# Reading an antibody interface on a DUF2158 protein

The target is a bacterial DUF2158 domain-containing protein, and the sequence here may be just one domain of it.

Target: MNEFQEGDVVYLKSGGPAMTITELSENHISYCQWFDKNLELQGSSFNNRVLTKEDPRVINQDYNSPSGYSDQSYDPSE

Starting antibody Fv: VH: EVQLVQSGAEVKKPGESLKISCKGSGYTFAWYYTGWVRQMPGKGLEWMGYINLPKSILRYSEKFKVQVTISADKSISTAYLQWSSLKASDTAMYYCARILGFNFGGYLIEVWGQGTLVTVSS VL: DIVMTQTPLSLSVTPGQPASISCRSSQSVVDIMGAIMLHWYLQKPGQSPQLLIYEADLRASGVPDRFSGSGSGTDFTLKISRVEAEDVGVYYCMQGLQLPLTFGQGTKVEIK

This is the structural model for those sequences.
């Protein structure tokens, strides 16, 4: 069963900014929008398996966790 | 609900120009890629290219790069495929499709239009 | 270009019997995240293609569970557990890993 709905706030499991699901596609695919580090609105499709509703920073509250930051948008057409 | 509706069948002569259309509805057209696929009579499917509407990026299969132009008008949720000078060998069925481009790479041709038959008689 | 090769090119099936279609890619169609960019389409007579299976084994919305996909790397299989009259048409595999997007030659499935 698809665990995601339009309006859900999600994160990449690997980290990054909060994203909002703004449209659903197939049962396992969501279109998400977010603001990048320059406060510009971004959007892309994601496989649901790379998404989580829980903020990974909260889940990984370990003093030994890396604190690195990466905010790169990817366009598969390039 | 998600639909792509294409313009009607065309019968043309060699040397004529043609622009066929594909209107998306039931989804936010500007957020997805729209692409074109050719099927020659009795043959298989050939990807021609797409427009990446979020980034305004065009990509063509090398085979079709100089033969057709892909464009879109976001204000009316419509993509186009056009020829400046048709040849008899352009006789085929042309499908538009919603294409998902994934952020980590890869593509899915997800939803197809009903097709536009183009006949170019010599 | 990634070449997609389907076998068989034609298949005649008694109603109610299983069918199996193979698709081989000339190189891996798995991305760096482990997603398999191999998709299956059905084109019924007189219709446009429709998405059947995506990412090797995920059924598209509305596709009956008698359709299943499997495989990894370069070798993939579409199975129909019990072929019905409505399943006739041409089945295509497609790789979505890299441009140009490429299809197999198609497998025509008929009822005998």
């Amino acid at each position: 069963m698809n665990e995601f709905q339009e309006g859900d706030v999600v994160y990449l499991k690997s980290g990054g900014p909060a994203m909002t699901i703004t449209e659903l596609s197939e049962n396992h695919i969501s279109y998400c929008q977010w603001f990048d580090k320059n406060l510009e609105l971004q959007g892309s499709s994601f496989n649901n398996r790379v998404l989580t509703k829980e903020d990974p920073r909260v889940i990984n509250q370990d003093y030994n966790s890396p604190s690195g930051y990466s905010d790169q948008s990817y366009d598969p057409s390039e | 609900e998600v639909q792509l509706v294409q313009s009607g069948a065309e019968v043309k002569k060699p040397g004529e120009s043609l622009k066929i259309s594909c209107k998306g509805s039931g989804y936010t057209f500007a957020w997805y890629y729209t692409g074109w696929v050719r099927q020659m009579p009795g043959k298989g499917l050939e990807w021609m290219g797409y427009i990446n509407l979020p980034k305004s990026i065009l990509r063509y299969s090398e085979k079709f790069k100089v033969q057709v132009t892909i464009s879109a008008d976001k204000s009316i949720s419509t993509a186009y495929l056009q020829w400046s000078s048709l040849k008899a060998s352009d006789t085929a069925m042309y499908y538009c499709a919603r294409i998902l481009g994934f952020n980590f790479g890869g593509y899915l041709i997800e939803v197809w239009g009903q097709g536009t038959l183009v006949t170019v008689s010599s | 270009d990634i070449v997609m090769t389907q076998t068989p090119l034609s298949l005649s099936v008694t109603p109610g019997q299983p069918a199996s279609i193979s698709c081989r890619s000339s190189q891996s169609v798995v991305d760096i995240m482990g997603a398999i960019m191999l998709h299956w389409y059905l084109q019924k007579p007189g219709q446009s293609p429709q998405l059947l299976i995506y990412e090797a084994d995920l059924r598209a919305s509305g596709v009956p569970d008698r359709f299943s996909g499997s495989g990894s790397g370069t070798d993939f299989t579409l199975k129909i557990s019990r072929v019905e009259a409505e399943d006739v048409g041409v089945y295509y595999c497609m790789q979505g890993l890299q441009l140009p997007l490429t299809f197999g030659q198609g497998t025509k499935v008929e009822i005998k």

The site spans the strands carrying E23, I29, Y31 and S44 to N47, the loop around E26, and R49 in a helix. The starting antibody also reaches the C-terminal tail, from Y74 onward. Target residues have no prefix, while H: and L: mark the antibody's heavy and light chains, each numbered sequentially.

All structures and binding outcomes here come from a model, and none has been measured. Each mutant is compared with its parent, the best design up to that point.

## The target's tail and the heavy-chain loops

The first mutant is H:N52Q + H:I57E + L:A60V. In the parent, H:N52 in CDR-H2 hydrogen-bonds to D75, H:I57 grazes D75, S77 and E78, and L:A60 in CDR-L2 brushes E26. The binder bearing these substitutions is predicted to stick less well than the parent, which stays. No reliable pose emerges. A glutamate beside the acidic tail could be repelled, but that is conjecture.

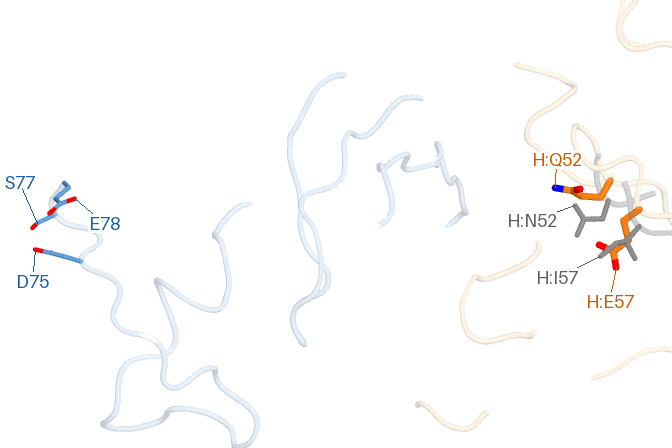
H:N52Q and H:I57E near D75, S77 and E78, with old side chains gray, new ones orange and target residues blue. These views use one predicted model apiece and draw its polar contacts as dashes; the text follows the consensus of the predictions, so the two can differ.

Next comes H:N52Q alone, replacing the asparagine that bonds to D75. Grafting it onto the parent leaves the modelled grip about unchanged, and it is not kept. The longer amide finds no stable partner, and H:Y33, H:Y50 and H:R59 also lose tail contacts, suggesting that these contribute little.

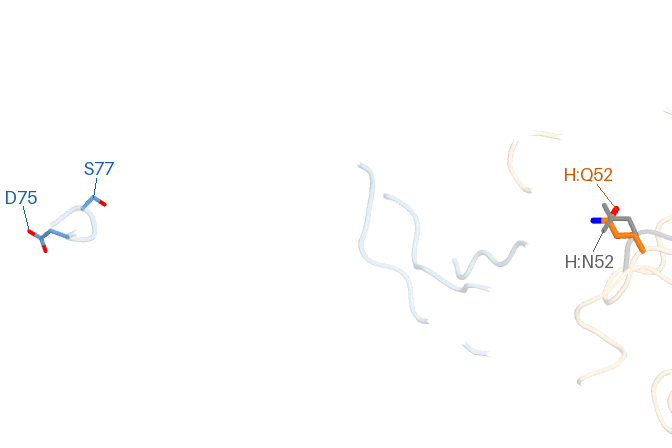
H:N52Q beside D75 and S77.

H:R98T + H:N103V + H:E110L alters CDR-H3. H:R98 and H:E110 both hydrogen-bond to S25, while H:N103 lies against S44, F46 and Y74 and bonds to the backbones of S45 and Y74. The combination seems to diminish predicted affinity sharply and is dropped. Losing these polar side chains may strip away hydrogen bonds, but the pose is uncertain and the blame cannot be divided.

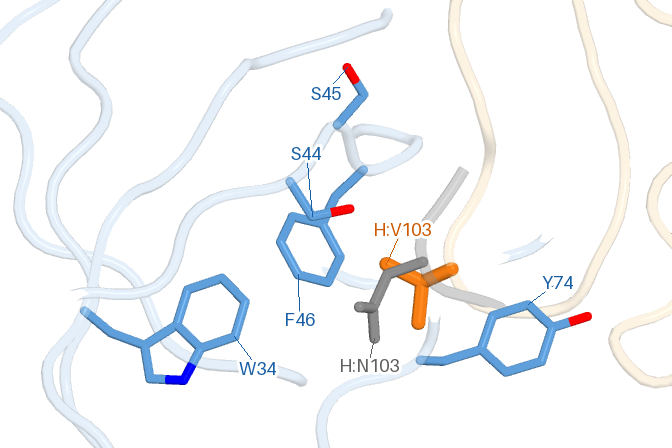
H:N103V, laid onto the parent's pose, with W34, S44, S45, F46 and Y74.

H:N52Q + H:N103S + L:D31N changes the asparagines facing D75 and the S44 to F46 strand, plus a CDR-L1 aspartate with no regular contact. With these, the binder is predicted to grip better, and it becomes the parent. The pose shifts: H:S103 rests on F46 and bonds through its backbone to S44, while H:G101 gains a backbone pairing with S45. Neither H:Q52 nor L:N31 steadily engages the target, and the same tail contacts vanish as before. The smaller serine may let the loop settle along the strand, though its effect is not isolated.

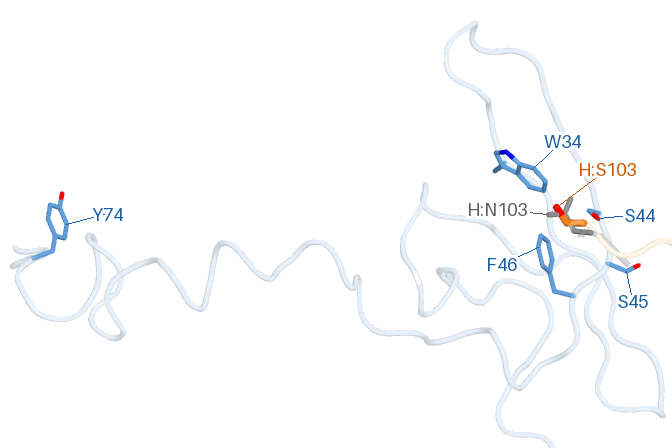
H:N103S with W34, S44, S45, F46 and Y74.

H:S103Y puts a large ring in place of that serine beside S44 and F46. The binder bearing it is predicted to stick better and is carried forward. Tyrosine keeps the S44 bond, pairs its backbone with that of S45, and lies against W34, S44 and F46. A ring probably covers this aromatic patch more fully than serine can.

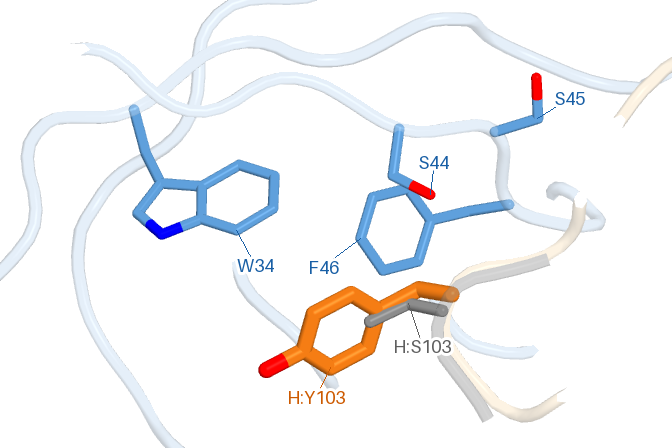
H:S103Y with W34, S44, S45 and F46.

## Around the rim: R49, E23 and L41

L:L58D replaces a CDR-L2 leucine that only brushes N47. Grafting it on leaves the computed grip much the same, so leucine stays. The aspartate forms a salt bridge with R49, but the attraction may only repay the cost of pulling water away from both charges.

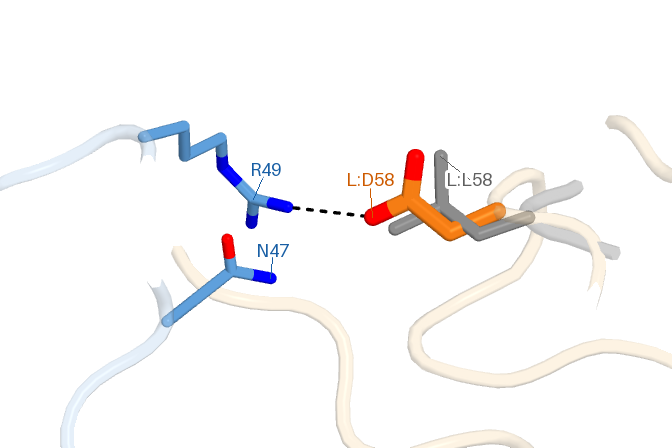
L:L58D near N47 and R49.

H:T28N changes a CDR-H1 threonine that hydrogen-bonds to E23 through both backbone and side chain. It seems to diminish predicted affinity and is set aside. Only the backbone bond survives. Asparagine can donate hydrogen bonds too, but its longer side chain apparently misses the carboxylate that threonine's hydroxyl meets.

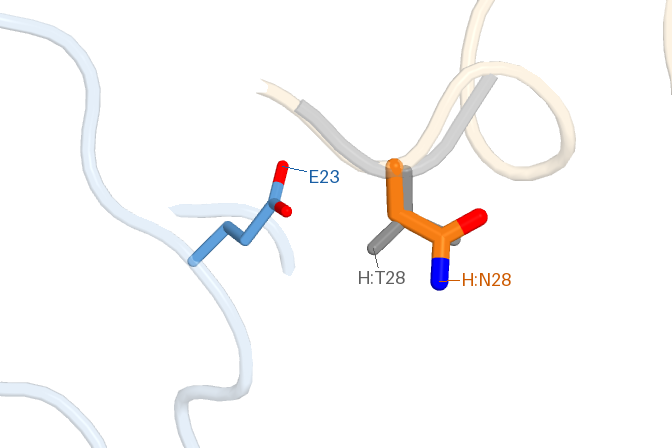
H:T28N beside E23.

H:P54F replaces a CDR-H2 proline that has no lasting target contact. With it, the binder is expected to grip better, and this mutant becomes the parent. Phenylalanine settles against L41 and Q42, and neighbouring H:K55 gains a hydrogen bond to Q42. The ring likely extends the interface, and removing proline may also free the loop to adjust.

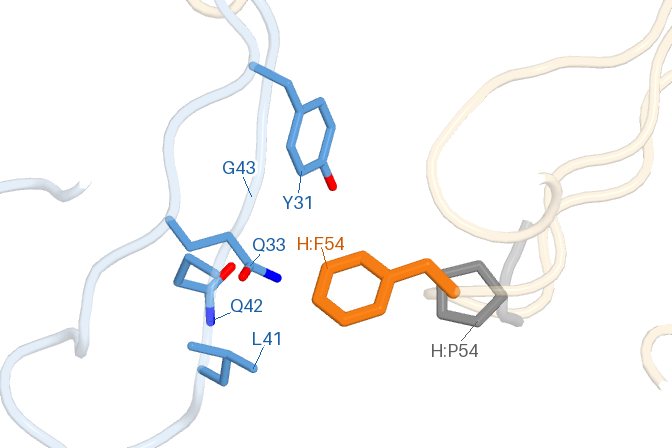
H:P54F with Y31, Q33, L41, Q42 and G43.

L:L58E offers a longer acid where leucine now skims N47 and R49. The binder bearing it is predicted to stick about as well as the parent, which is retained. A salt bridge to R49 forms again, while L:S61 loses a hydrogen bond to E26. Neither acid appears to bring a net benefit here.

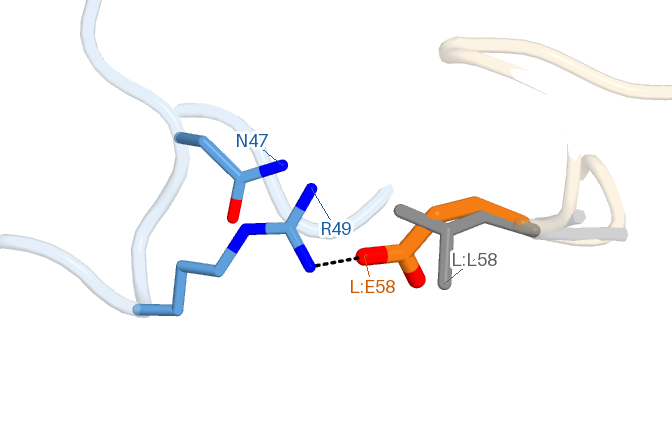
L:L58E near N47 and R49.

## The strand surface from I29 to F46

H:T28Y + H:F102T + L:A60S changes the threonine bonded to E23, a CDR-H3 ring lying across I29, S45 and F46, and an alanine grazing N27. Grafting these onto the parent greatly loosens its predicted grip, and they are discarded. H:Y28 keeps only the backbone bond, H:T102 hardly reaches S44 and S45, and framework residue L:Y54 comes off I29. L:S60 does bond to N27, and H:Y32 gains packing against E23. Lost hydrophobic cover and the missing threonine bond plausibly both contribute.

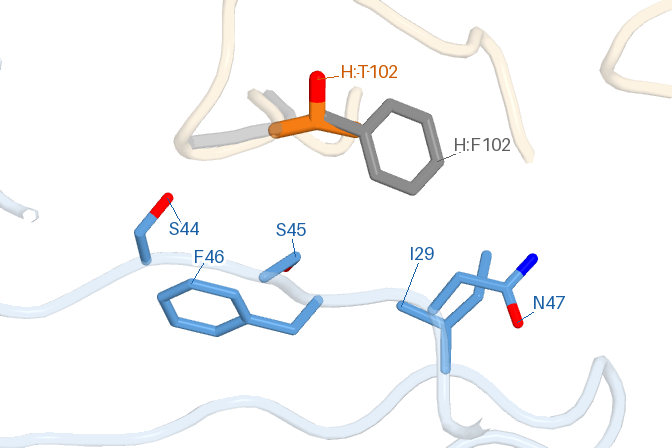
H:F102T with I29, S44, S45, F46 and N47.

H:F54Y adds a hydroxyl to the ring resting on L41 and Q42. It seems to leave predicted affinity intact, and the parent keeps phenylalanine. Tyrosine makes only glancing contact with Y31, Q33 and L41 to G43. Close packing may therefore matter less here than having a ring nearby or being rid of proline.

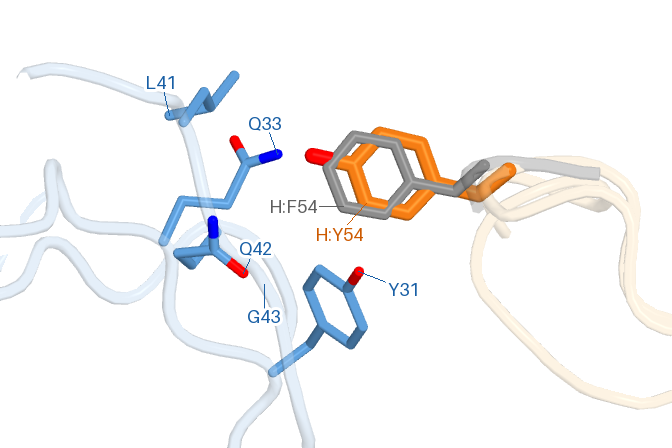
H:F54Y with Y31, Q33, L41, Q42 and G43.

## CDR-H3 between the N27 loop and the aromatic patch

In H:L108Y + H:E110L + L:E55D, the outgoing leucine brushes I29, H:E110 hydrogen-bonds to S25 and N27, and L:E55 in CDR-L2 bonds to N47 and forms a salt bridge with R49. With these substitutions, the modelled grip is worse, so the parent stands. H:Y108 gains packing against I29, but H:L110 and the shorter L:D55 lose the glutamates' polar bonds. The light chain also gives up contacts with I29 and E26. These losses probably outweigh the gains, which include an H:R98 bond to S25.

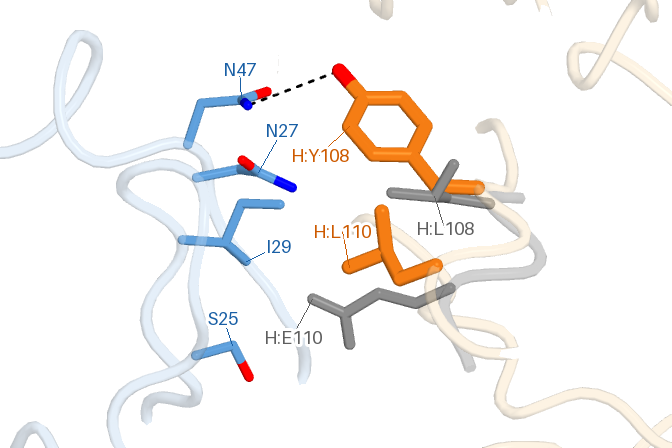
H:E110L and H:L108Y with S25, N27, I29 and N47.

H:Y103H exchanges the ring against W34, S44 and F46 for a smaller, more polar one. The binder bearing it is predicted to stick about as well as the parent, and tyrosine stays. Histidine preserves the same packing partners and backbone bonds, although H:F102 slips off F46. The patch apparently accepts either flat ring, with no need for the hydroxyl.

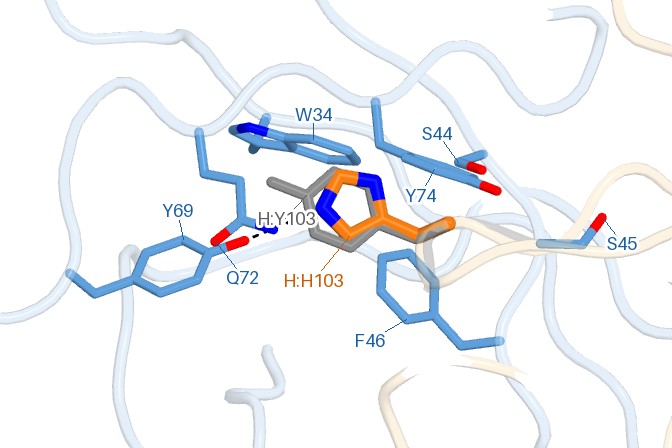
H:Y103H, with the parent laid onto the mutant's pose, near W34, S44, S45, F46 and Y74.

H:G101Y + H:E110Y + L:E55Q replaces the glycine whose backbone bonds to S44 and S45, and the glutamates holding S25 and N27 on one side and N47 and R49 on the other. Grafting them on loosens the computed grip, and none is kept. H:Y101 retains the backbone bonds, while H:Y110 leans on S25 and bonds to N27 and the E26 backbone. Neutral L:Q55 holds N47 but cannot form the salt bridge. Losing that bridge and the S25 hydrogen bond may explain the decline, though H:K55 and L:S61 also lose bonds to Q42 and E26.

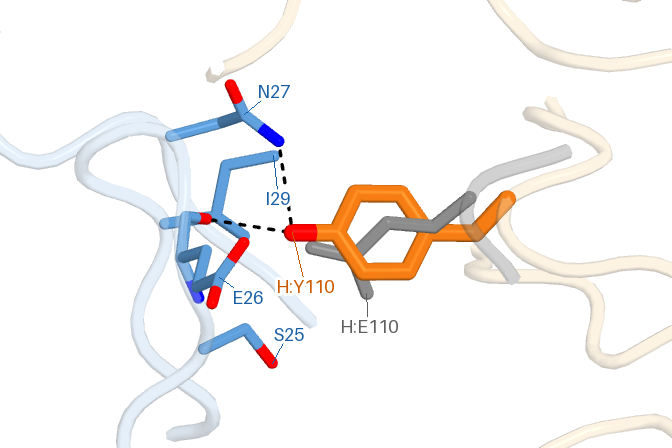
H:E110Y with S25, E26, N27 and I29.

H:E110K alone reverses the charge of the side chain bonded to S25 and N27. It seems to diminish predicted affinity severely, so glutamate remains. Lysine lies along E26 and N27, bonding to N27 and the E26 backbone, but forms no salt bridge with that acid. The S25 bond disappears, as do L:Y54's contact with I29 and L:S61's bonds to E26 and N27. Glutamate, a hydrogen-bond acceptor, probably helps hold this loop where both antibody chains can engage it.

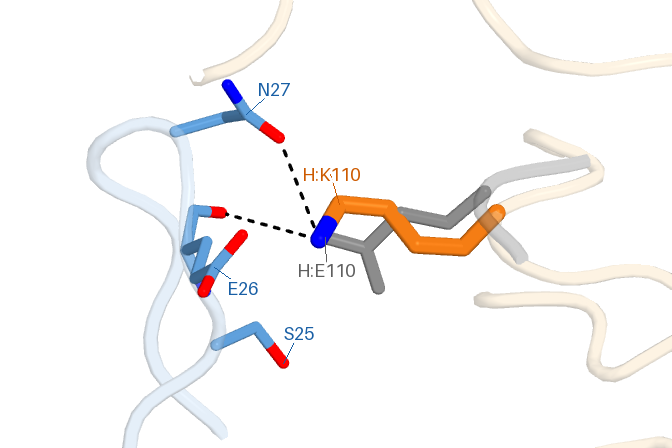
H:E110K with S25, E26 and N27.

H:Y32F + H:I99T + H:Y103S changes a CDR-H1 tyrosine that bonds to E23 and rests on Y31, an isoleucine with no stable contact, and the ring against W34, S44 and F46. With these, the binder is predicted to grip far worse, and the parent is kept. H:F32 touches E23 and Y31 without the hydrogen bond, and H:T99 stays unengaged. H:S103 retains its backbone bonds and F46 contact but loses packing with W34 and S44. Serine has already ranked below tyrosine here, so it likely shares the blame, perhaps with the missing H:Y32 hydroxyl. A new salt bridge from H:R98 to E23 evidently does not compensate.

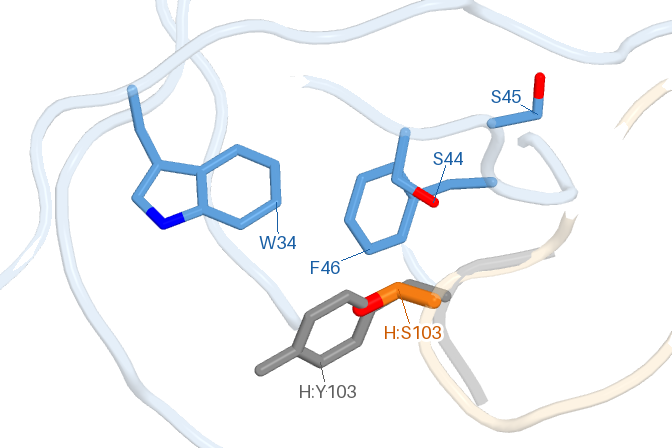
H:Y103S with W34, S44, S45 and F46.

## The interface as a whole

The best design overall carries H:N52Q + H:P54F + H:N103Y + L:D31N. It is predicted to bind far better than the start, and its interface is modelled with confidence.

Final design: VH: EVQLVQSGAEVKKPGESLKISCKGSGYTFAWYYTGWVRQMPGKGLEWMGYIQLFKSILRYSEKFKVQVTISADKSISTAYLQWSSLKASDTAMYYCARILGFYFGGYLIEVWGQGTLVTVSS VL: DIVMTQTPLSLSVTPGQPASISCRSSQSVVNIMGAIMLHWYLQKPGQSPQLLIYEADLRASGVPDRFSGSGSGTDFTLKISRVEAEDVGVYYCMQGLQLPLTFGQGTKVEIK

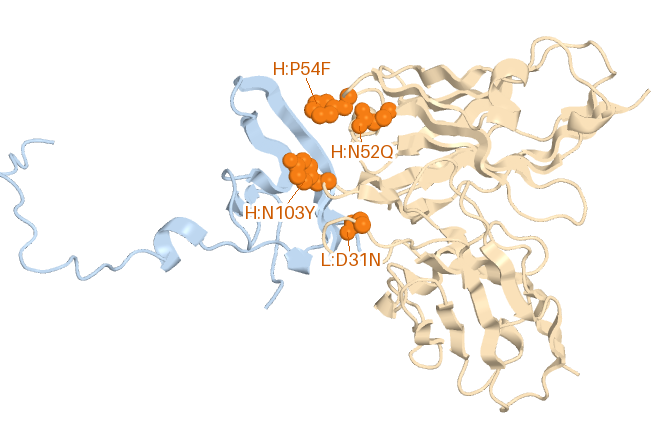
The final complex, with the target pale blue, the binder pale orange and side chains that differ from the start as orange spheres.

The predictions favor a CDR-H3 whose backbone bonds to S44 and S45, with nonpolar side chains alongside: H:L100 and H:F102 on I29, H:F104 on L12 and F46, and tyrosine or histidine at H:103 against W34. Near L41 and Q42, they prefer phenylalanine or tyrosine to proline at H:54.

Around that core, they favor well-placed polar partners. The hydroxyls of H:T28 and H:Y32 meet E23 beside the packed ring of H:W31, H:E110 meets S25 and N27, and L:E55 meets N47 and R49. Single substitutions support H:T28 and H:E110, whereas the case for H:Y32, H:F102 and L:E55 rests on combined mutants, and that for H:W31, H:L100 and H:F104 on contacts alone.

The predictions give little reward for the CDR-H2 contacts with the tail or an extra acid at L:58. They argue against shrinking the central rings, disturbing the hydrogen bonds to E23 and, most clearly, putting lysine at H:110.